The target was the MobA/MobL protein domain-containing protein from Sphingomonas.

Target sequence: MNKGHVRHENQPHTHLNLLGEPPGTKGPRCLTGTLRPMHQGCHNSAAAFVRTKLNPVAGSAPDDWTIRAHRAEVILPRHADDSLADPRTLFNAIDTEHPDRGAALLAYITLTWQPERLHLQWAVGRQLAIELADAHDVALLLVQHVPGQAGRGNDPHLHLAIAGPRRIKRWSGFGSYVTPLMGDRMWAMIRSKFHALLAPADKPGS

Starting minibinder sequence: MDPDYRLTEEEKREFRDRVREKYPNASPERINQIMSFIEDQMSNYERRTGTPVDIFEFLDQFFIFMF

Predicted starting complex, target first:
């Protein structure tokens, strides 16, 4: 058994580099990071990571893709094959097609605040996801968690997992990495878009 | 920076307890690895932003990010 290449069985998400508002910040927060193929000798999987967001039950089987999150949707860019709308298919393809050591598997974004309504929180996340897909030709998974429905104390929140982050190319699958969605610059850009969507202008339908 | 030597024994115990709550099936050795990973994430954050942060505020933010 190759110990240095086995994912940690119950910690598929421990190998991200977090950036966000200063800890302790009140109000809406935007938190970002990048999942890499290898981190400190541990091998990662994009599919394994997103499965735990779709099914956030501790100890769930590695092949249990039952969706237990409150809401989940893959947002596809133009010209993406329809089969990629399935999260398992999308992130298995990333795991198979990543080009080298030190590359990324996905960009990961968490948006957290106490919304007026859950569907309005979803709408904000979905609009951000559509804008990112359109601007960068990326495919991404949007997930909404509502911990209070399971008796937990955390606020409702959204996760976005951007495959790669790699451009989807018609006919050839995944293309080049999308530089604006990698590294520390991603946080500032995503935060700016997020706060624009939250701005207190007239609500939708005005 | 080494956040471990900045913590009292009570703070270290609380840090471990909070990690155990989020990873209830992890062995003690795995909990140590997770705590070390979180400390690395905090050090990276401090280096990238230039400002020291409180471990428990960072831990709360880390769990919101991950879960």
């Amino acid at each position: 058994m190759n110990k240095g290449h086995v994912r940690h069985e119950n910690q598929p998400h421990t190998h991200l580099n977090l950036l966000g508002e200063p800890p302790g910040t009140k109000g809406p927060r935007c938190l970002t990071g990048t999942l890499r193929p290898m981190h400190q000798g541990c091998h990662n999987s994009a599919a394994a990571f997103v499965r735990t967001k779709l099914n956030p039950v501790a100890g769930s089987a590695p092949d249990d893709w039952t969706i237990r999150a409150h809401r989940a949707e893959v947002i596809l860019p133009r010209h993406a094959d329809d089969s990629l709308a399935d999260p398992r298919t999308l992130f298995n393809a990333i795991d198979t097609e990543h080009p080298d050591r030190g590359a990324a598997l996905l960009a990961y974004i968490t948006l957290t605040w106490q919304p007026e309504r859950l569907h309005l929180q979803w709408a904000v996340g979905r609009q951000l996801a559509i804008e990112l897909a359109d601007a960068h030709d990326v495919a991404l998974l949007l997930v909404q968690h509502v911990p209070g429905q399971a008796g937990r104390g955390n606020d409702p929140h959204l996760h976005l997992a951007i495959a790669g982050p790699r451009r989807i190319k018609r006919w050839s699958g995944f293309g080049s990495y999308v530089t604006p969605l990698m590294g520390d610059r991603m946080w500032a850009m995503i935060r700016s878009k997020f706060h624009a969507l939250l701005a207190p202008a007239d609500k939708p339908g005005s | 920076m080494d956040p471990d030597y900045r913590l009292t024994e009570e703070e270290k115990r609380e840090f471990r307890d909070r990690v155990r709550e989020k990873y209830p099936n992890a062995s003690p050795e795995r909990i140590n690895q997770i705590m070390s990973f979180i400390e690395d994430q905090m050090s990276n954050y401090e280096r990238r932003t230039g400002t020291p942060v409180d471990i428990f505020e960072f831990l709360d933010q880390f769990f919101i990010f991950m879960f």

Every structure and outcome described here came from computational prediction, and none was confirmed by experiment.

The first variant combined the binder swaps F58L and I64Q, and the predicted verdict was greatly reduced binding. In the starting design, which served as the template, both residues lay in helix 3: F58 rested against the target's loop residues L18 and P23, and I64 against its strand residue T112. The variant could not be placed on the target with confidence, so its new contacts were unknown. Leucine offers less surface than phenylalanine, and glutamine puts a polar amide in place of hydrocarbon. Either could have weakened the packing, but their effects could not be separated.

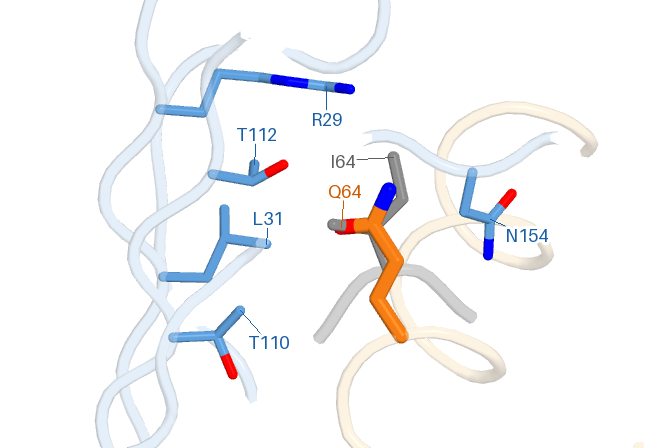
The I64Q swap, with the variant laid onto the template's pose, showing the old side chain in gray, the new one in orange and target residues R29, L31, T110, T112 and N154 in blue. Only one of the repeated predictions is pictured each time, with dashes for its possible hydrogen bonds; some don't hold up in repeat predictions, and the text doesn't count them.

In terms of predicted binding, R30M with Y45T, both in helix 2, was a long step backward from the template. The binder's R30 had only grazed target residues N10 and Q11. Its Y45 had been far more involved, lying against the target's L19 and P23 and hydrogen bonding to the backbone of G20 and E21. No reliable arrangement emerged for the variant. A short, branched threonine probably could not span this target loop as an aromatic ring did, although the swap at position 30 may also have contributed.

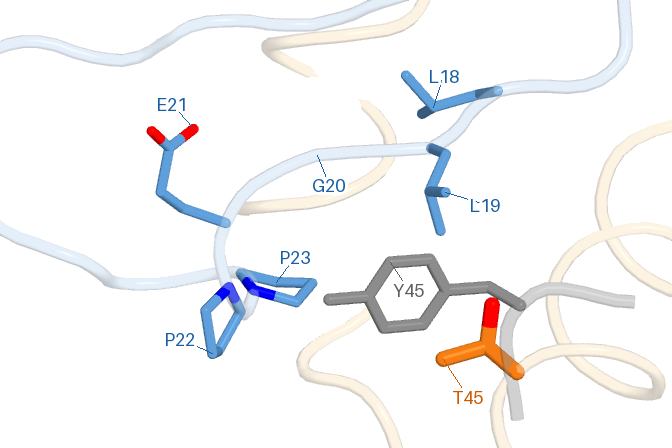
Y45T overlaid on the template's pose, beside the target loop from L18 to P23.

With N44Q and T49D in place, computed binding fell sharply. These helix 2 positions had been peripheral, with N44 just brushing the target's N17 and T49 its L19, yet the variant had no dependable placement. Such light contacts did not explain so large a loss. One possibility was that a charged aspartate was poorly tolerated beside the target's nonpolar L19.

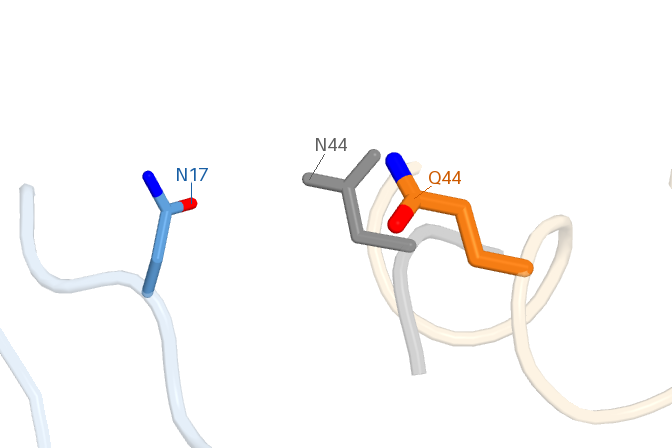
N44Q overlaid on the template's pose, near target residue N17.

The modelled verdict on F37T was improved binding. In helix 2, the binder's F37 had pressed against the target's T14, H15 and H39, whereas the smaller threonine kept only the contact with T14. The gain therefore did not come from more extensive packing at this position. These target loop residues are polar, and a compact side chain with a hydroxyl may have suited them better than a bulky hydrophobic ring, or may have let the helix settle more comfortably. F37T was carried forward in the new template.

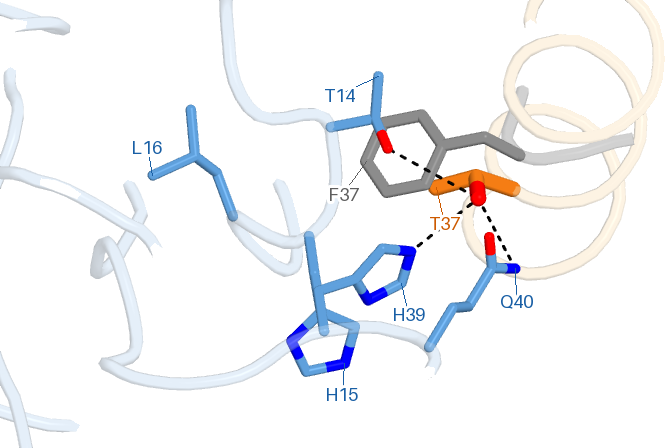
F37T among target residues T14, H15, L16, H39 and Q40.

For expected binding, Q61R was a major setback relative to that template. The binder's Q61, in helix 3, had hydrogen bonded to the target's R29 and to the backbone of E21 while lying against P23 and L31. With arginine there, the prediction gave no trustworthy complex. The swap would have brought a longer, positively charged side chain close to the target's own positive R29, so repulsion and crowding were both plausible causes.

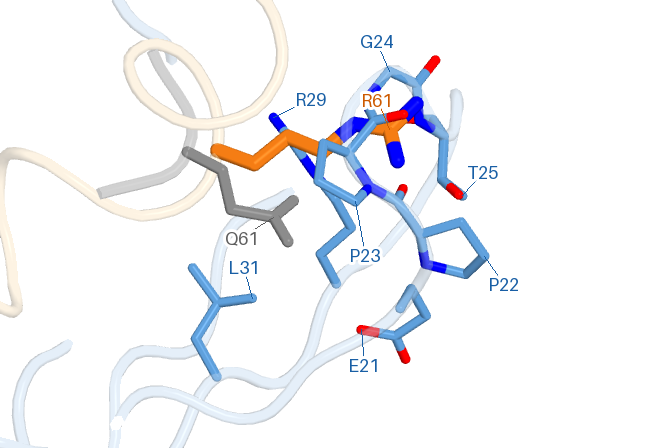
Q61R overlaid on the template's pose, with target residues E21 to T25, R29 and L31.

Once M66I and F67Y were introduced at the binder's C-terminus, predicted binding dropped steeply. In the template, M66 had nestled against the target's L16, and its backbone had hydrogen bonded to K53 and Y108. The backbone of the terminal F67 had bonded to the target's H145, H157 and H159. The variant's position on the target was uncertain. Although both swaps left the backbone groups intact, a side chain can influence where those groups sit. The branching of isoleucine or the added hydroxyl of tyrosine might have disturbed that geometry.

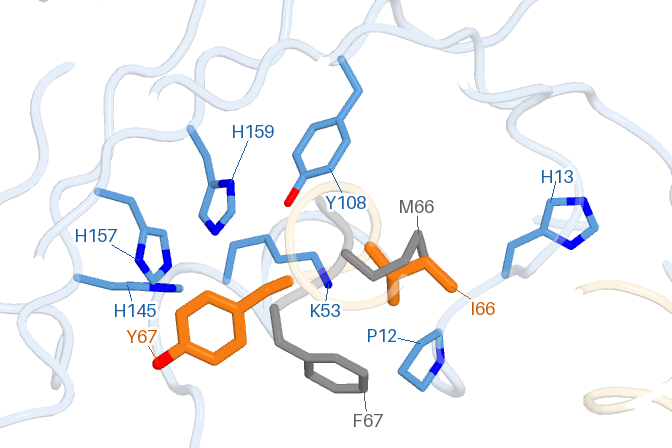
M66I and F67Y overlaid on the template's pose, with target residues including K53, Y108, H145, H157 and H159.

The computed verdict on F65L was much weaker binding. The binder's F65, near the end of helix 3, had occupied a largely hydrophobic site formed by the target's L16, L18, L31, T32 and Y108, with its backbone hydrogen bonded to Y108 and T110. The leucine variant found no convincing fit. Because the swap was made alone, the loss belonged to this position. Hydrophobic character was apparently insufficient, and the site seemed to need the size and flat face of the ring.

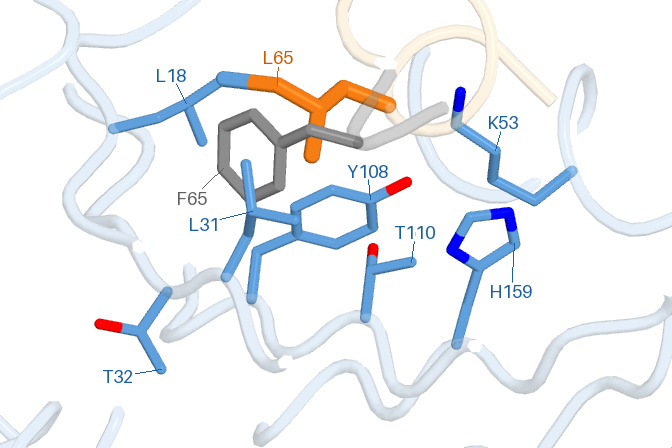
F65L with target residues L18, L31, T32, K53, Y108, T110 and H159.

In terms of modelled binding, D60E with Q61M was an improvement over the template. In helix 3, the binder's D60 had made no lasting contact, but glutamate, longer by a methylene group, formed a salt bridge with the target's R29. Methionine at position 61 gave up the glutamine's hydrogen bonds, stayed against the target's P23 and L31, and also reached L18. Nearby, the binder's E57 lost touch with the target's G24. The pair appeared to divide the work, one residue meeting the charge and the other covering the nonpolar patch, though neither was tested alone. Both swaps joined F37T in the template.

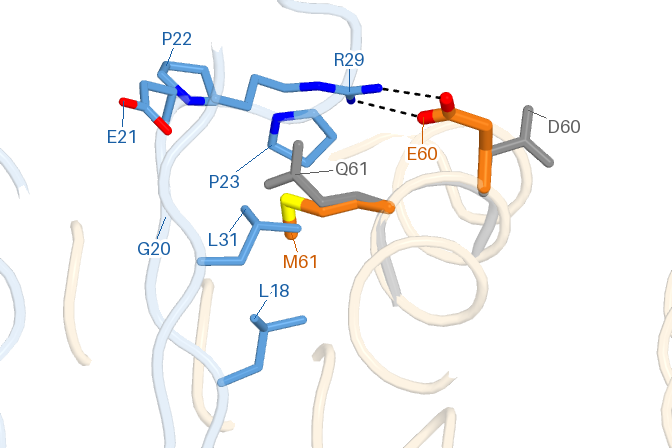
D60E and Q61M with target residues L18, G20 to P23, R29 and L31.

With Y23Q in place, expected binding fell far below the template's. Neither tyrosine nor glutamine at this binder loop position held a consistent contact with the target. The differences appeared elsewhere: the backbone of the binder's M66 lost its hydrogen bond to the target's Y108, while the binder's E57 regained contact with the target's G24. Local contacts did not account for the result. The tyrosine may have helped to support the binder's own fold.

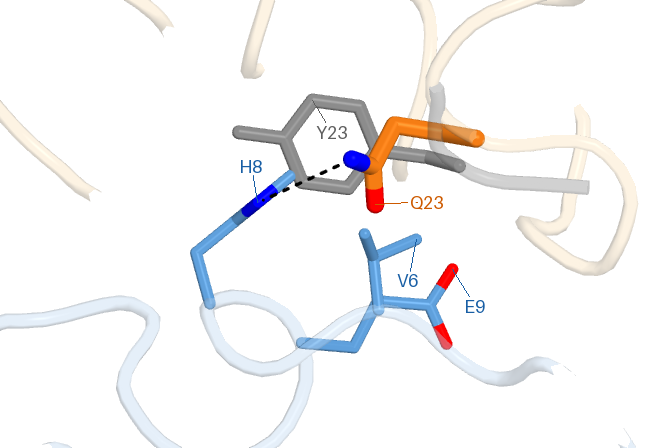
Y23Q, with the template laid onto the variant's pose, near target residues V6, H8 and E9.

The predicted verdict on Y45L with F67D was reduced binding. Leucine at position 45 still met the target's P23, but lacked the tyrosine's contact with L19 and its hydrogen bonds to G20 and E21. Aspartate at position 67 formed a salt bridge with the target's R152, hydrogen bonded to N154 and leaned on H157. Its backbone kept the bond to the target's H145 but lost those to H157 and H159.

Elsewhere, the binder's T37, E57 and M61 picked up contacts with the target's H13, G24 and G20, respectively. The binder's I64 parted from the target's L31, and M66 again lost its backbone bond to the target's Y108. The new interactions, salt bridge included, seemingly did not repay what was given up, and the template was retained.

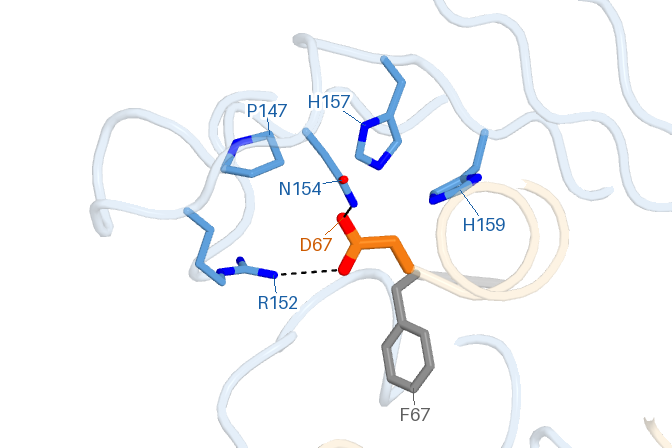
F67D with target residues P147, R152, N154, H157 and H159.

As for computed binding, R48N with F58P was a large step backward. From helix 2, the template's R48 had hydrogen bonded to the target's N17 and to the backbone of N17 and L18, lain along L19, and formed a salt bridge with D184. The binder's F58 had covered the target's L18 and P23. The variant could not be positioned reliably. Asparagine has neither the reach nor the charge of arginine, while proline removes the aromatic ring and tends to break a helix, so either swap might have been enough.

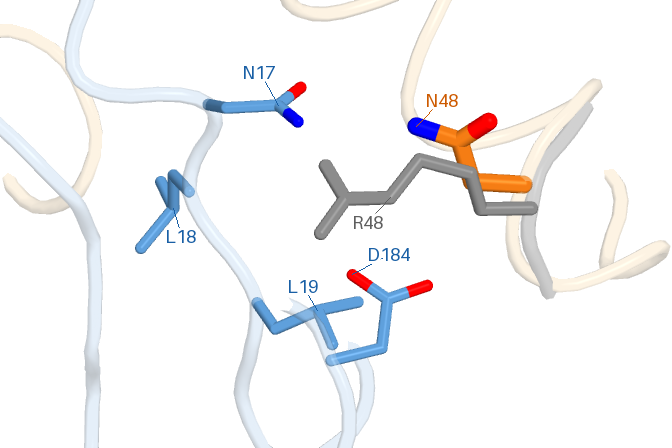
R48N overlaid on the template's pose, with target residues N17, L18, L19 and D184.

When P24D and F58M were made together, modelled binding declined. Aspartate in the binder's loop touched the target's A58, as proline had. Methionine at position 58, however, only skimmed the target's L18 and no longer met P23. The binder's Y45 also lost its contacts with the target's L19 and P23 and its hydrogen bond to the backbone of E21. This suggested that the F58 ring helped to hold neighbouring binder residues against the target loop, although an effect of removing the rigid proline could not be excluded.

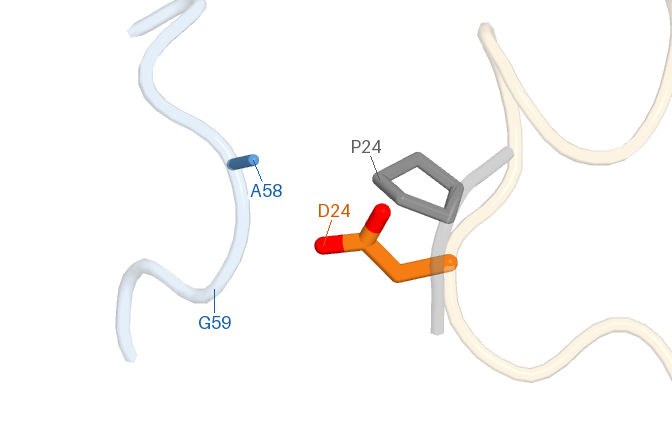
P24D beside target residues A58 and G59.

For Y45Q with F67Y, the verdict was a severe loss of predicted binding. The template's Y45 had engaged the target's L19, G20, E21 and P23, and the backbone of its F67 had bonded to the target's histidine cluster. No credible complex was obtained from which to read new contacts. Glutamine can form hydrogen bonds but has no broad nonpolar face, which fitted a need for a ring at position 45. However, F67Y had also been present in an earlier variant that fared badly, so the cause remained ambiguous.

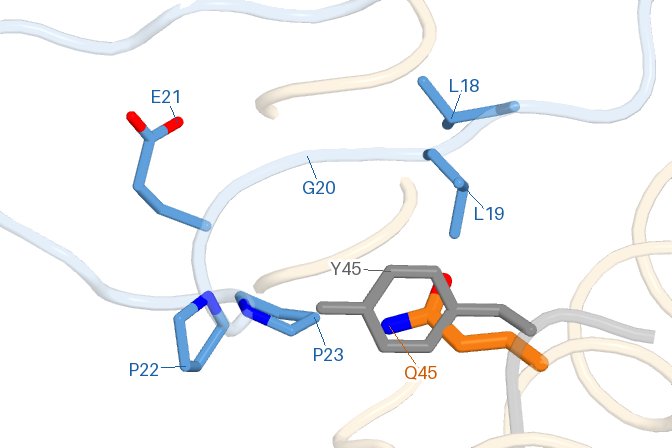
Y45Q overlaid on the template's pose, alongside target residues L18 to P23.

In terms of expected binding, R30E with F65M left the design far behind the template. The binder's R30 had by now come to rest against the target's P12, whereas glutamate made only glancing contact with Q11. Methionine at position 65 preserved most of the phenylalanine's packing, but lost the target's G33 and the backbone hydrogen bond to T110. The binder's M61 also drew away from the target's L18, and M66 lost its backbone bond to the target's Y108. As with F65L, a nonaromatic side chain seemed a poor substitute, though here the charge reversal at position 30 may have shared the responsibility.

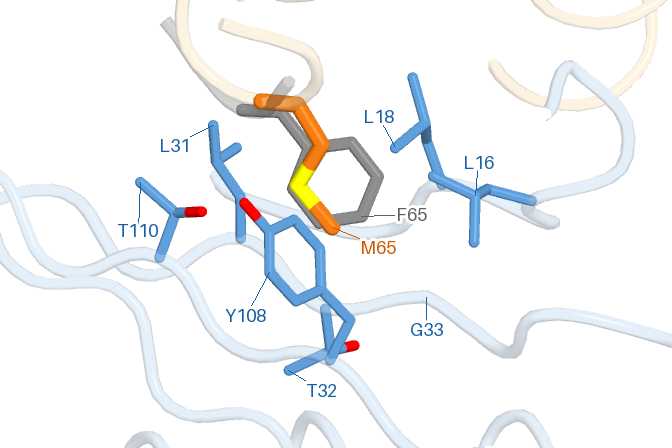
F65M among target residues L16, L18, L31, T32, G33, Y108 and T110.

With Y45F and I64L in place, predicted binding rose. Phenylalanine at position 45 lay against the target's L19, G20 and P23 without the tyrosine's hydrogen bonds to the loop backbone. Those bonds were thus dispensable in this setting, which supported the inference that the ring mattered more than its hydroxyl. At position 64, isoleucine had sat against the target's L31 and T112, while leucine made only faint contact with these and with R29, T110, N154 and H159. The contacts did not reveal which swap produced the gain, and both were kept.

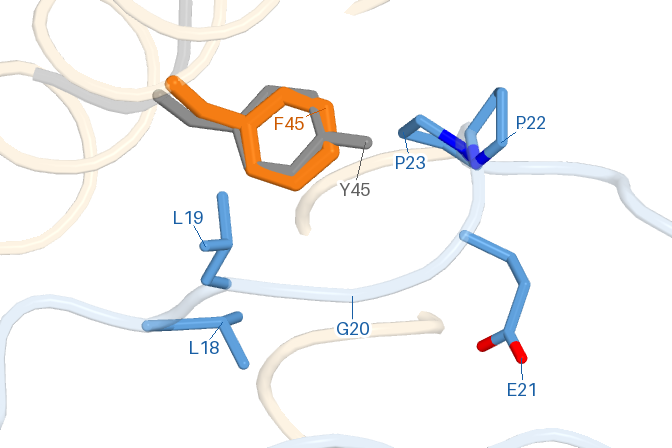
Y45F beside the target loop from L18 to P23.

This last variant was the best overall. It carried F37T, Y45F, D60E, Q61M and I64L, and was predicted to bind far better than the starting design, with a confidently modelled interface.

Final minibinder sequence: MDPDYRLTEEEKREFRDRVREKYPNASPERINQIMSTIEDQMSNFERRTGTPVDIFEFLEMFFLFMF

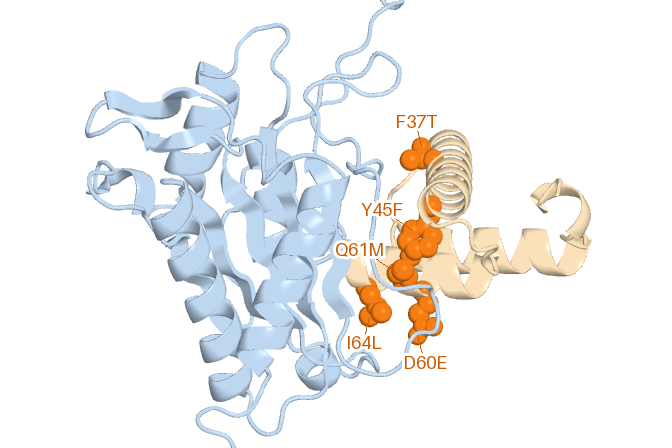
The whole final complex, with the target in pale blue, the binder in pale orange and the side chains that differ from the start as orange spheres.

Taken together, the predictions favored a binder that covered the target's L16, L18, L19, P23 and L31 with nonpolar side chains from helices 2 and 3. Phenylalanine at binder position 65 had the clearest support, while paired swaps pointed to phenylalanine at 45 and 58 and methionine at 61, with leucine accommodated at 64. Around this core, the predictions favored a small threonine at 37, an arginine at 48 reaching the target's D184 and loop backbone, and a glutamate at 60 meeting the target's R29. They also favored keeping M66 and F67, so that the backbone of binder residues 65 to 67 could bond to the target's K53, Y108, T110, H145, H157 and H159. The binder's Y23 was worth preserving too, and in the final complex it lay against the target's P12 and T14.

The clearest choices to avoid were arginine at 61, leucine at 65 and glutamine at 23, each of which sharply lowered predicted binding on its own. With less certainty, because the swaps came in pairs, the predictions also disfavored nonaromatic residues at 45 or 58, replacement of the binder's R30 or R48, tyrosine or aspartate at 67, and the combination of N44Q and T49D at the edge of the interface.